Substitutions in a minibinder against GspH

The target is the type II secretion system protein GspH, from unclassified Nitrosomonadales.

Target sequence: MVIAGIMLGMVSFNAMPDDRQALQHDAQRIALLLQLARDEAIVRNRPIAFEAEADRYRFLLHDENTWQILKQDDLLREREFKRFPVTFSITPPLIGQTTPLRIIFGREPVDKPFVLTLAVGDAQAAIRADGIGHFTVE

Starting binder sequence: SKEAEREFIEFLKQLVEIVFGYLFEEAEEIAPYLSPREREMLFLEVRRNKIMKQDAIIELEEAL

Modelled complex:
């Protein structure tokens, strides 16, 4: 049993290092971009949303009663995940949330805290938002 | 070799840190000569550039 457990652990680690590393890099980038989106919502005095699908994510600006894609922003542009399909869960659950996942940053400096969990294959990563501008990857 | 690639990527990450470090140092040097509004705008631009630096580091790590 011990030898089988060690061998299974070694195989799992070796078989999925690219998925774990790729997801960690994407999660680290998303944490930075969520911080930027929050800051930009305050600076622009307009809500900004993070929107994610299984293979990509993007940012939207709420202006003139519509959500407009921020595709001309060098940092807040639409991006593909390095590995997909990615599944998401958020704690606490968003009321009325459907696909695509959408997280909205208002114009105020205080937001509701959350934990966004991403998964691809056997790999998982979590992004923790404290509601006051700190986003960390776990 | 893979060791040479890793060493080159680490060099590029150091270069990124140096280039952005000069930008942040220049911002600190000019800040006292700016109006309060200009200083606030400079701070926001510096904060955005710190995020840009960190994203560049992640891009380099992904190249491995």
């Amino acid at each position: 049993m011990v030898i089988a457990g060690i061998m299974l652990g070694m195989v799992s680690f070796n078989a999925m290092p690219d998925d774990r590393q790729a997801l960690q890099h994407d999660a680290q980038r998303i944490a930075l971009l969520l911080q930027l989106a929050r800051d930009e919502a305050i600076v622009r005095n307009r809500p900004i949303a993070f929107e994610a699908e299984a293979d990509r994510y993007r940012f939207l600006l709420h202006d003139e009663n519509t959500w407009q894609i921020l595709k001309q922003d060098d940092l807040l542009r639409e991006r593909e995940f390095k590995r997909f399909p990615v599944t998401f869960s958020i704690t606490p659950p968003l009321i009325g949330q459907t696909t695509p996942l959408r997280i909205i940053f208002g114009r105020e400096p205080v937001d509701k805290p959350f934990v966004l969990t991403l998964a691809v294959g056997d790999a998982q990563a979590a992004i923790r938002a404290d509601g006051i501008g700190h986003f960390t990857v776990e | 070799s893979k060791e040479a690639e890793r060493e080159f990527i680490e060099f590029l990450k150091q270069l990124v840190e140096i280039v952005f470090g000069y930008l942040f140092e220049e911002a600190e040097e000019i800040a006292p000569y700016l109006s309060p509004r200009e200083r606030e705008m400079l701070f926001l631009e510096v904060r955005r550039n710190k995020i840009m630096k960190q994203d560049a580091i992640i891009e380099l790590e992904e190249a491995l």

All structures and binding outcomes described here are computed predictions rather than measurements.

1. Is binding lost with the binder substitution M52K? Prediction: No, it is preserved. M52, on the binder's second helix, rests against the target's L75. Lysine keeps that contact and forms a salt bridge with target D74, as does the binder's R48 in this mutant. The added charge pairs bring no clear benefit, so the starting design stays.

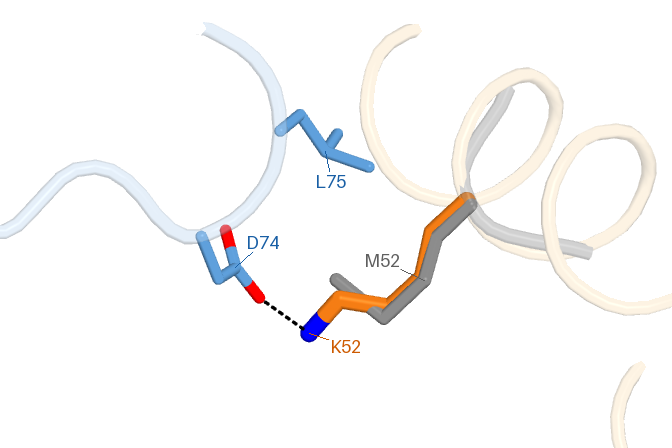
M52K beside target D74 and L75, with the old side chain in gray, the new one in orange and target residues in blue. Only one of the repeated predictions is pictured each time, with dashes for its possible hydrogen bonds; the text goes by what most predictions agree on, which may be fewer bonds.

2. In terms of binding, is the E59K mutant an improvement or a regression over the best design so far? Prediction: A large regression. The binder's E59, on the second helix, forms a salt bridge with target R77, whereas lysine only grazes target R29. Binder E62 also stops packing against target K82. A positive charge is probably unwelcome among these arginines, and E59 is kept.

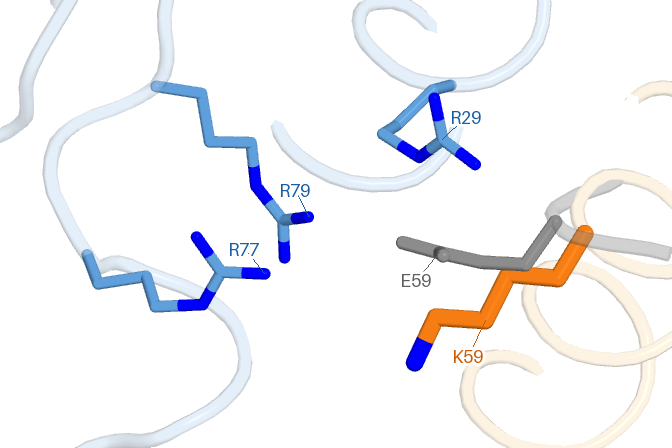
E59K with the target's R29, R77 and R79.

3. Is the R47D mutant likely to gain or lose affinity for the target? Prediction: Likely to lose affinity. R47, on the binder's second helix, lies against target D39 and pairs with its charge. Aspartate makes no lasting contact, plausibly because it is short and carries the same charge as D39. Arginine stays.

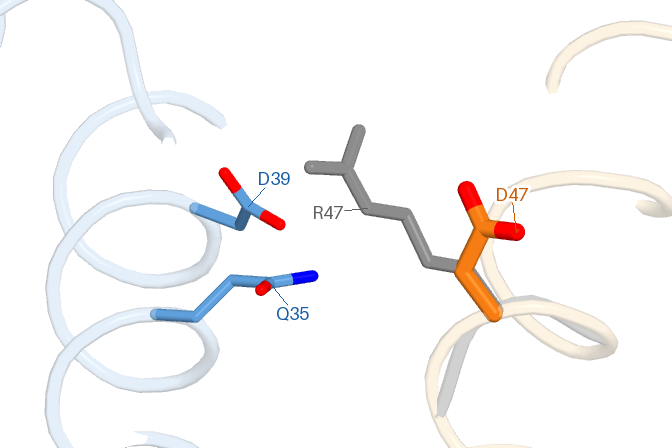
R47D with the target's Q35 and D39.

4. Does binding to the target get worse or better with R48N? Prediction: Much worse, most likely. From the second helix, the binder's R48 lies against target L36 and L75 and forms salt bridges with target E40 and D73. The mutant cannot be placed reliably on the target, so its contacts are unknown. A short, neutral asparagine presumably cannot fill either role, and it is not adopted.

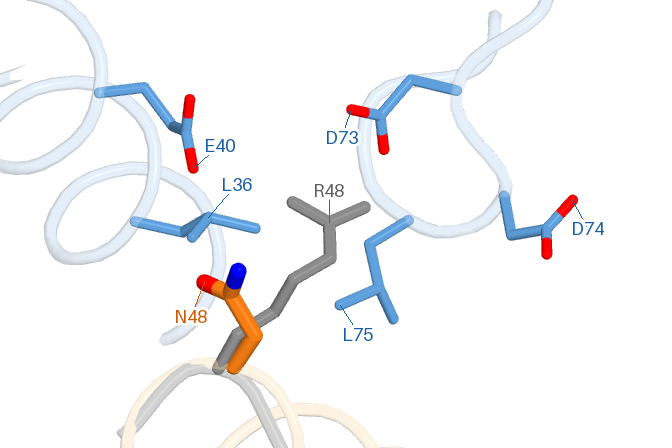
R48N laid onto the earlier design's pose, with target L36, E40, D73, D74 and L75.

5. Is E62Q expected to increase the binder's affinity for the target? Prediction: No; a decrease is expected. Near the end of the second helix, binder E62 touches target H25 and K82 and forms salt bridges with R29 and K82, though it sits near the target's acidic D26. Glutamine keeps the H25 contact and hydrogen-bonds to R29. Losing the bridges appears to cost more than easing the repulsion returns, so E62 remains.

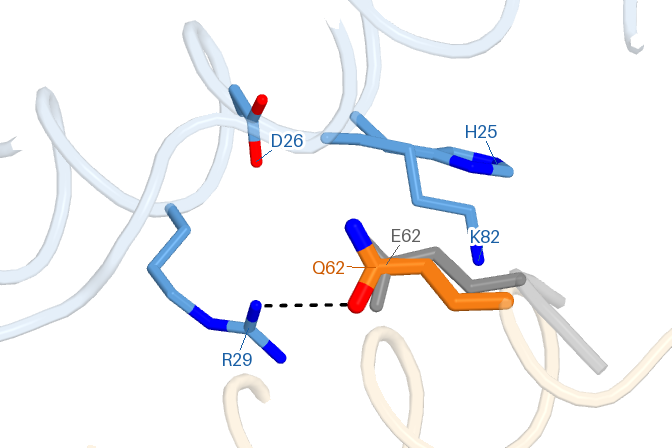
E62Q among target H25, D26, R29 and K82.

6. Is binding lost with L44F? Prediction: No, it is gained. L44, early in the binder's second helix, contacts target V43. Phenylalanine holds that contact and also reaches target D39, suggesting that the broad ring covers more of the target helix. L44F is carried forward in the best design so far.

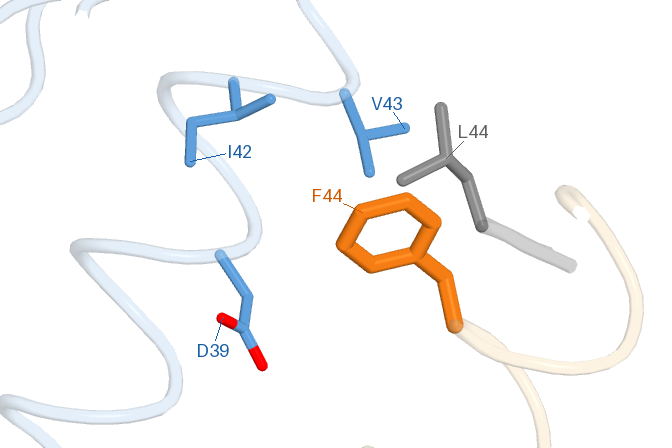
L44F with target D39, I42 and V43.

7. For binding, is the R47N mutant an improvement or a regression over the best design so far? Prediction: A regression. With F44 in place, binder R47 leans on target Q35 and bridges to target D39. Asparagine holds neither, although binder D55 gains a contact with target L75. Since neutral and acidic replacements both fare worse, the missing positive charge or reach is the likely cause. R47 is retained.

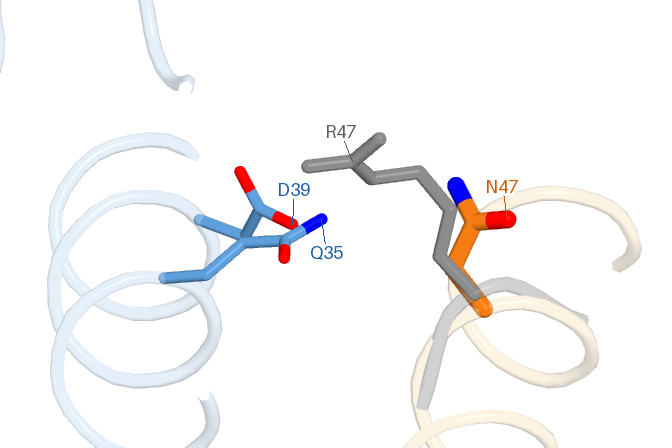
R47N beside target Q35 and D39.

8. Is M52K, now combined with F44, likely to gain or lose affinity? Prediction: Likely neither; affinity probably holds. Lysine again preserves methionine's contact with target L75, and binder K52 and R48 both gain salt bridges to target D74. The cost of drawing charged groups out of water may cancel their attraction. Methionine stays.

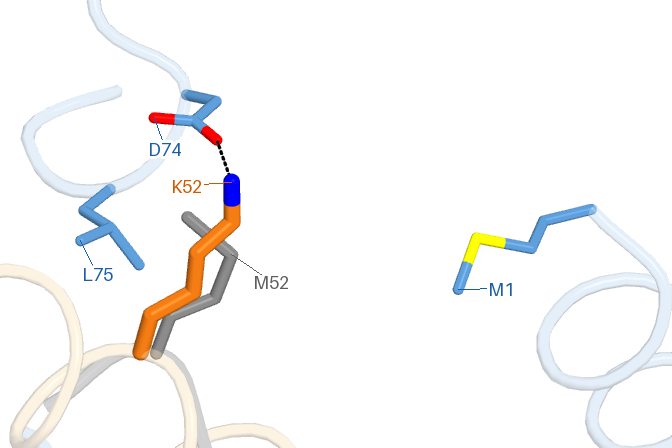
M52K with target M1, D74 and L75.

9. Does binding get worse or better with the E59A mutant? Prediction: Far worse, most likely. In the best design so far, binder E59 only brushes target R29, R77 and R79. Alanine has no stable contact, and the binder shifts on the target. Such light contacts do not explain so large a loss, but together with E59K the result suggests that negative charge near these arginines matters. E59 is kept.

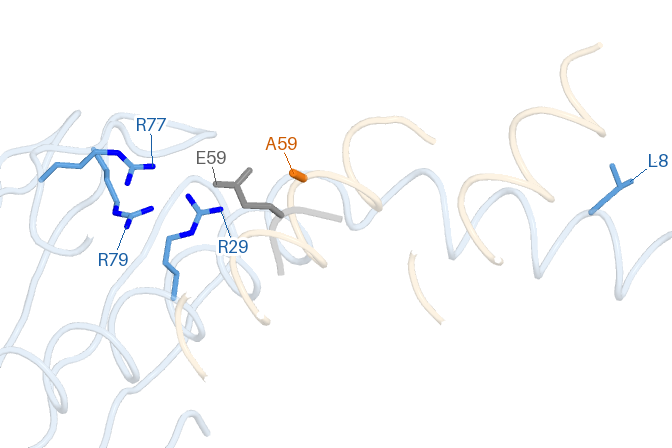
E59A with target L8, R29, R77 and R79.

10. Is D55V expected to increase affinity for the target? Prediction: Yes, an increase is expected. D55, in the middle of the binder's second helix, forms salt bridges with target R29 and R79. Valine gives these up and nestles against target R29, L32 and L75. The site seems to reward nonpolar contact with the leucines more than charge pairing with the arginines. D55V joins L44F in the best design so far.

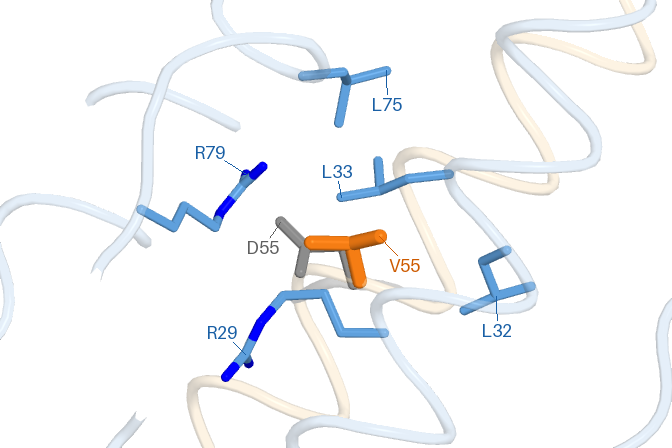
D55V among target R29, L32, L33, L75 and R79.

11. Is binding lost with A56I? Prediction: No, it is preserved. A56, on the binder's second helix, touches target M7, while the larger isoleucine finds no consistent partner. The M7 contact therefore seems to contribute little. The substitution is not carried forward.

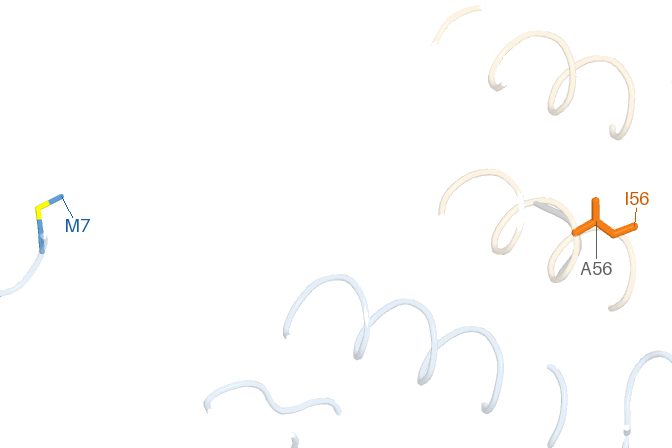
A56I beside target M7.

12. In terms of binding, is A31K an improvement or a regression over the best design so far? Prediction: Neither; it performs on par. Position 31 is on the binder's first helix, where neither alanine nor lysine engages the target. Elsewhere, binder R47 is no longer close to the like charge of target R38, without evident benefit. A31 stays.

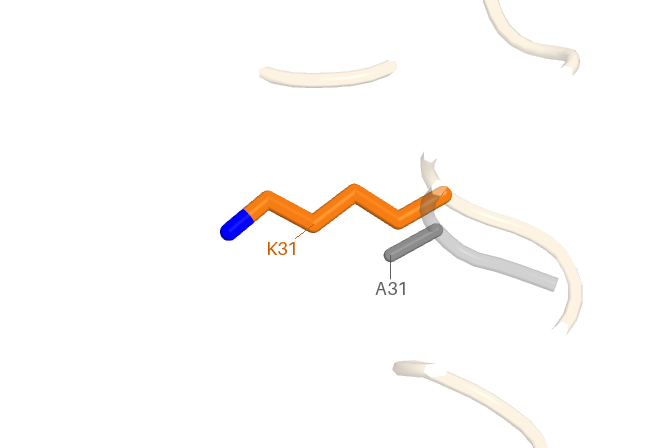
A31K, with no target residue near enough to be drawn.

13. Is the E61D mutant likely to gain or lose affinity? Prediction: Likely neither. Near the end of the binder's second helix, both glutamate and the shorter aspartate merely skim target H25, so little appears to depend on their length. Binder R47 again loses its proximity to target R38. E61 is retained.

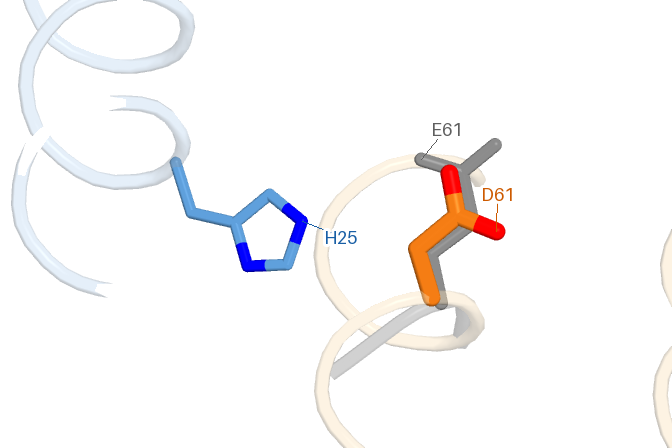
E61D beside target H25.

14. Does binding to the target get worse or better with L64N? Prediction: Most likely neither. The binder's last residue sits in a loop and makes no persistent target contact as either leucine or asparagine. That probably explains why a polar side chain can replace a hydrophobic one. The design is left unchanged.

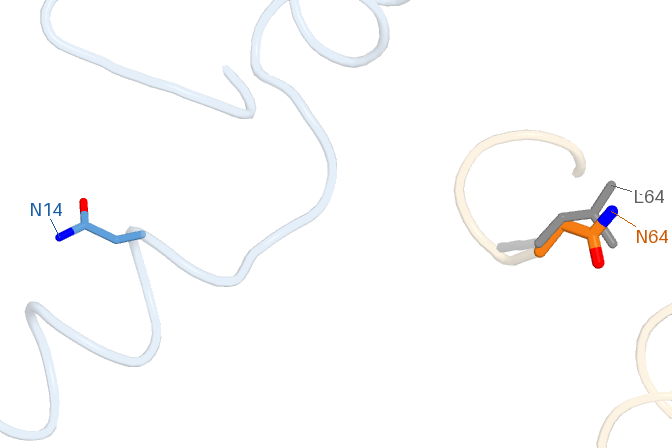
L64N with target N14.

15. Is R48L expected to increase the binder's affinity? Prediction: No; a large decrease is expected. Leucine loses the salt bridges from binder R48 to target E40 and D73, keeps only glancing contact with target L36 and L75, and leaves the binder repositioned. Taken with R48N, this suggests that the site needs arginine's combination of length and charge. R48 stays.

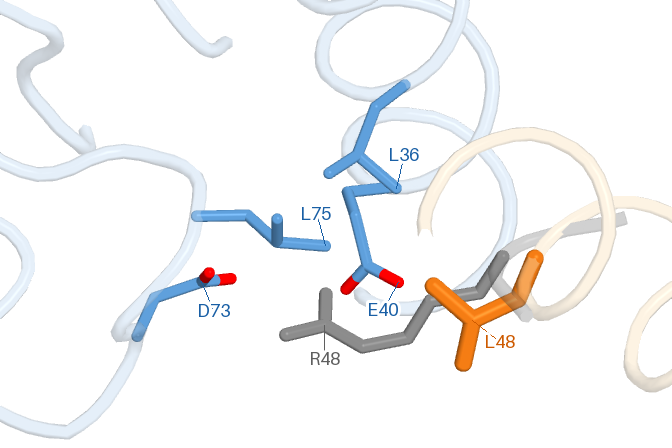
R48L among target L36, E40, D73 and L75.

16. Is binding lost with M52K in the design carrying F44 and V55? Prediction: No, it is preserved. Binder M52 here contacts target M1, A4 and L75. Lysine keeps only L75 of these, while it and binder R48 gain salt bridges to target D74. The exchange looks even, as in the earlier designs, and M52 remains.

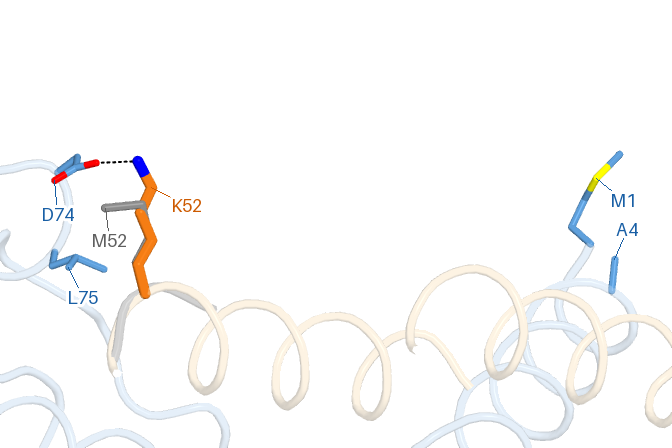
M52K with target M1, A4, D74 and L75.

17. For binding, is the R47K mutant an improvement or a regression over the best design so far? Prediction: Neither; the two are comparable. Lysine loses arginine's contact with target Q35 and the binder shifts, but it still bridges to target D39 and still lies near target R38. Set against R47D and R47N, this points to a long, positive side chain as the requirement. R47 is kept.

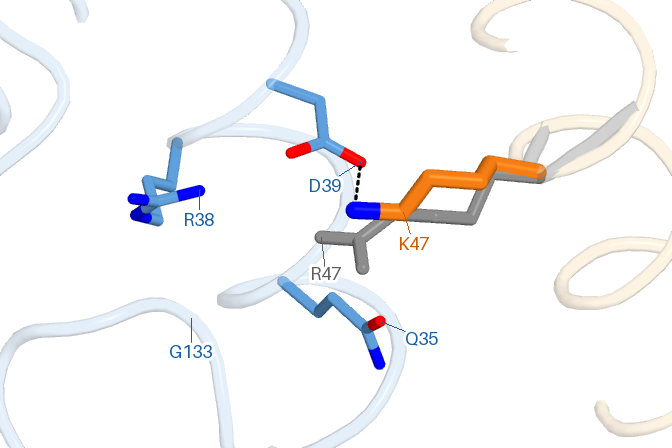
R47K with target Q35, R38, D39 and G133.

18. Is the V55L mutant likely to gain or lose affinity for the target? Prediction: Likely neither; affinity probably holds. Like valine, leucine contacts target R29 and L32, but it trades target L75 for L33. Binder F44 also picks up target I42. Position 55 appears to accommodate either aliphatic side chain, and valine stays.

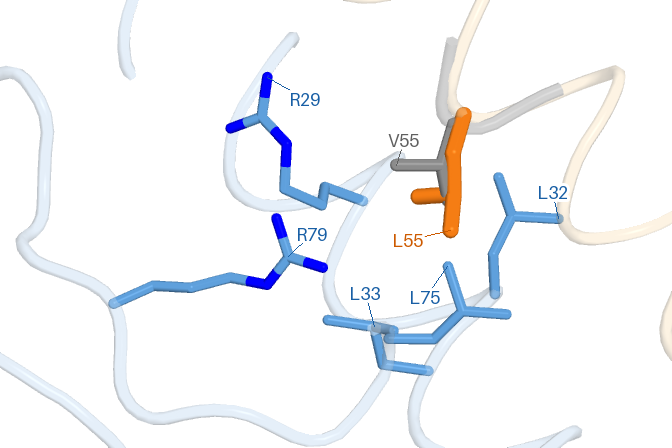
V55L among target R29, L32, L33, L75 and R79.

19. Does binding get worse or better with I58V? Prediction: Most likely neither. I58, on the binder's second helix, sits against target H25, Q28 and R29. The smaller valine retains only H25, and binder V55 loses its contact with target R29. The thinner packing carries no clear penalty, which the contacts alone do not explain. I58 is retained.

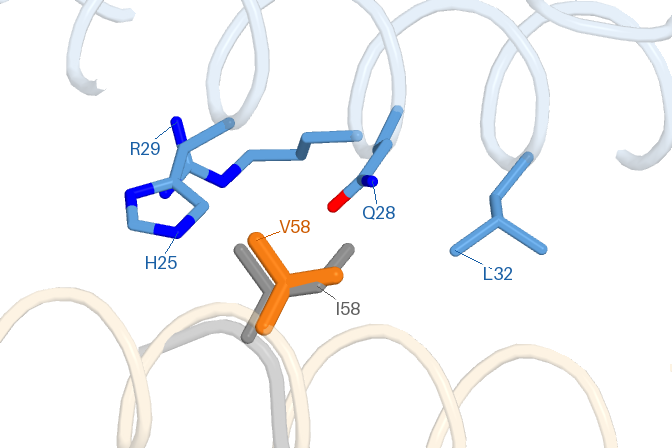
I58V with target H25, Q28, R29 and L32.

The best design overall carries L44F and D55V. It is predicted to bind far better than the starting design, and its interface is modelled with confidence.

Final binder sequence: SKEAEREFIEFLKQLVEIVFGYLFEEAEEIAPYLSPREREMLFFEVRRNKIMKQVAIIELEEAL

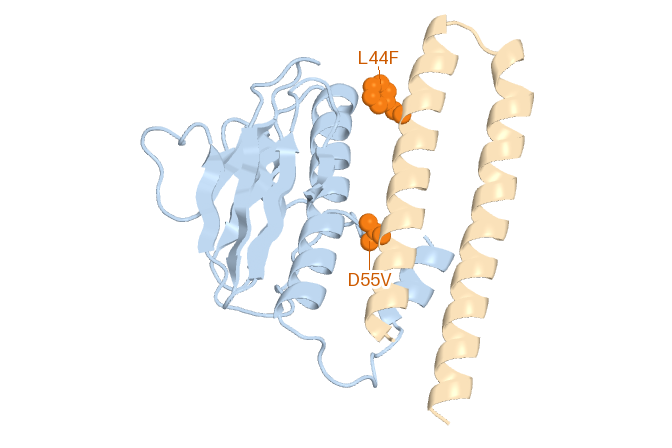
The whole final complex, with the target in pale blue, the binder in pale orange and the side chains changed by L44F and D55V as orange spheres.

The predictions favor a binder whose second helix offers GspH a nonpolar strip with matching charges at either end. Along that strip, they prefer phenylalanine to leucine at binder position 44, against target D39 and V43. At position 55 they favor valine or leucine against target R29 and L32, even though aspartate can form salt bridges there. Methionine or lysine serves at 52, and isoleucine or valine at 58. Binder I51 and Q54 also touch target L32, and first-helix V19 and F20 touch target I3, but their preferences are untested.

Toward one end of the strip, the predictions favor long, positive side chains: arginine at binder position 48 for target E40 and D73, and arginine or lysine at 47 for target D39. Toward the other, they favor glutamate at 59, near target R77, and at 62, for target R29 and K82. The substitutions tried at binder positions 31, 56, 61 and 64 make little difference. The changes to avoid are those that remove or reverse the charges at 47, 48, 59 and 62, with the largest predicted losses at 48 and 59.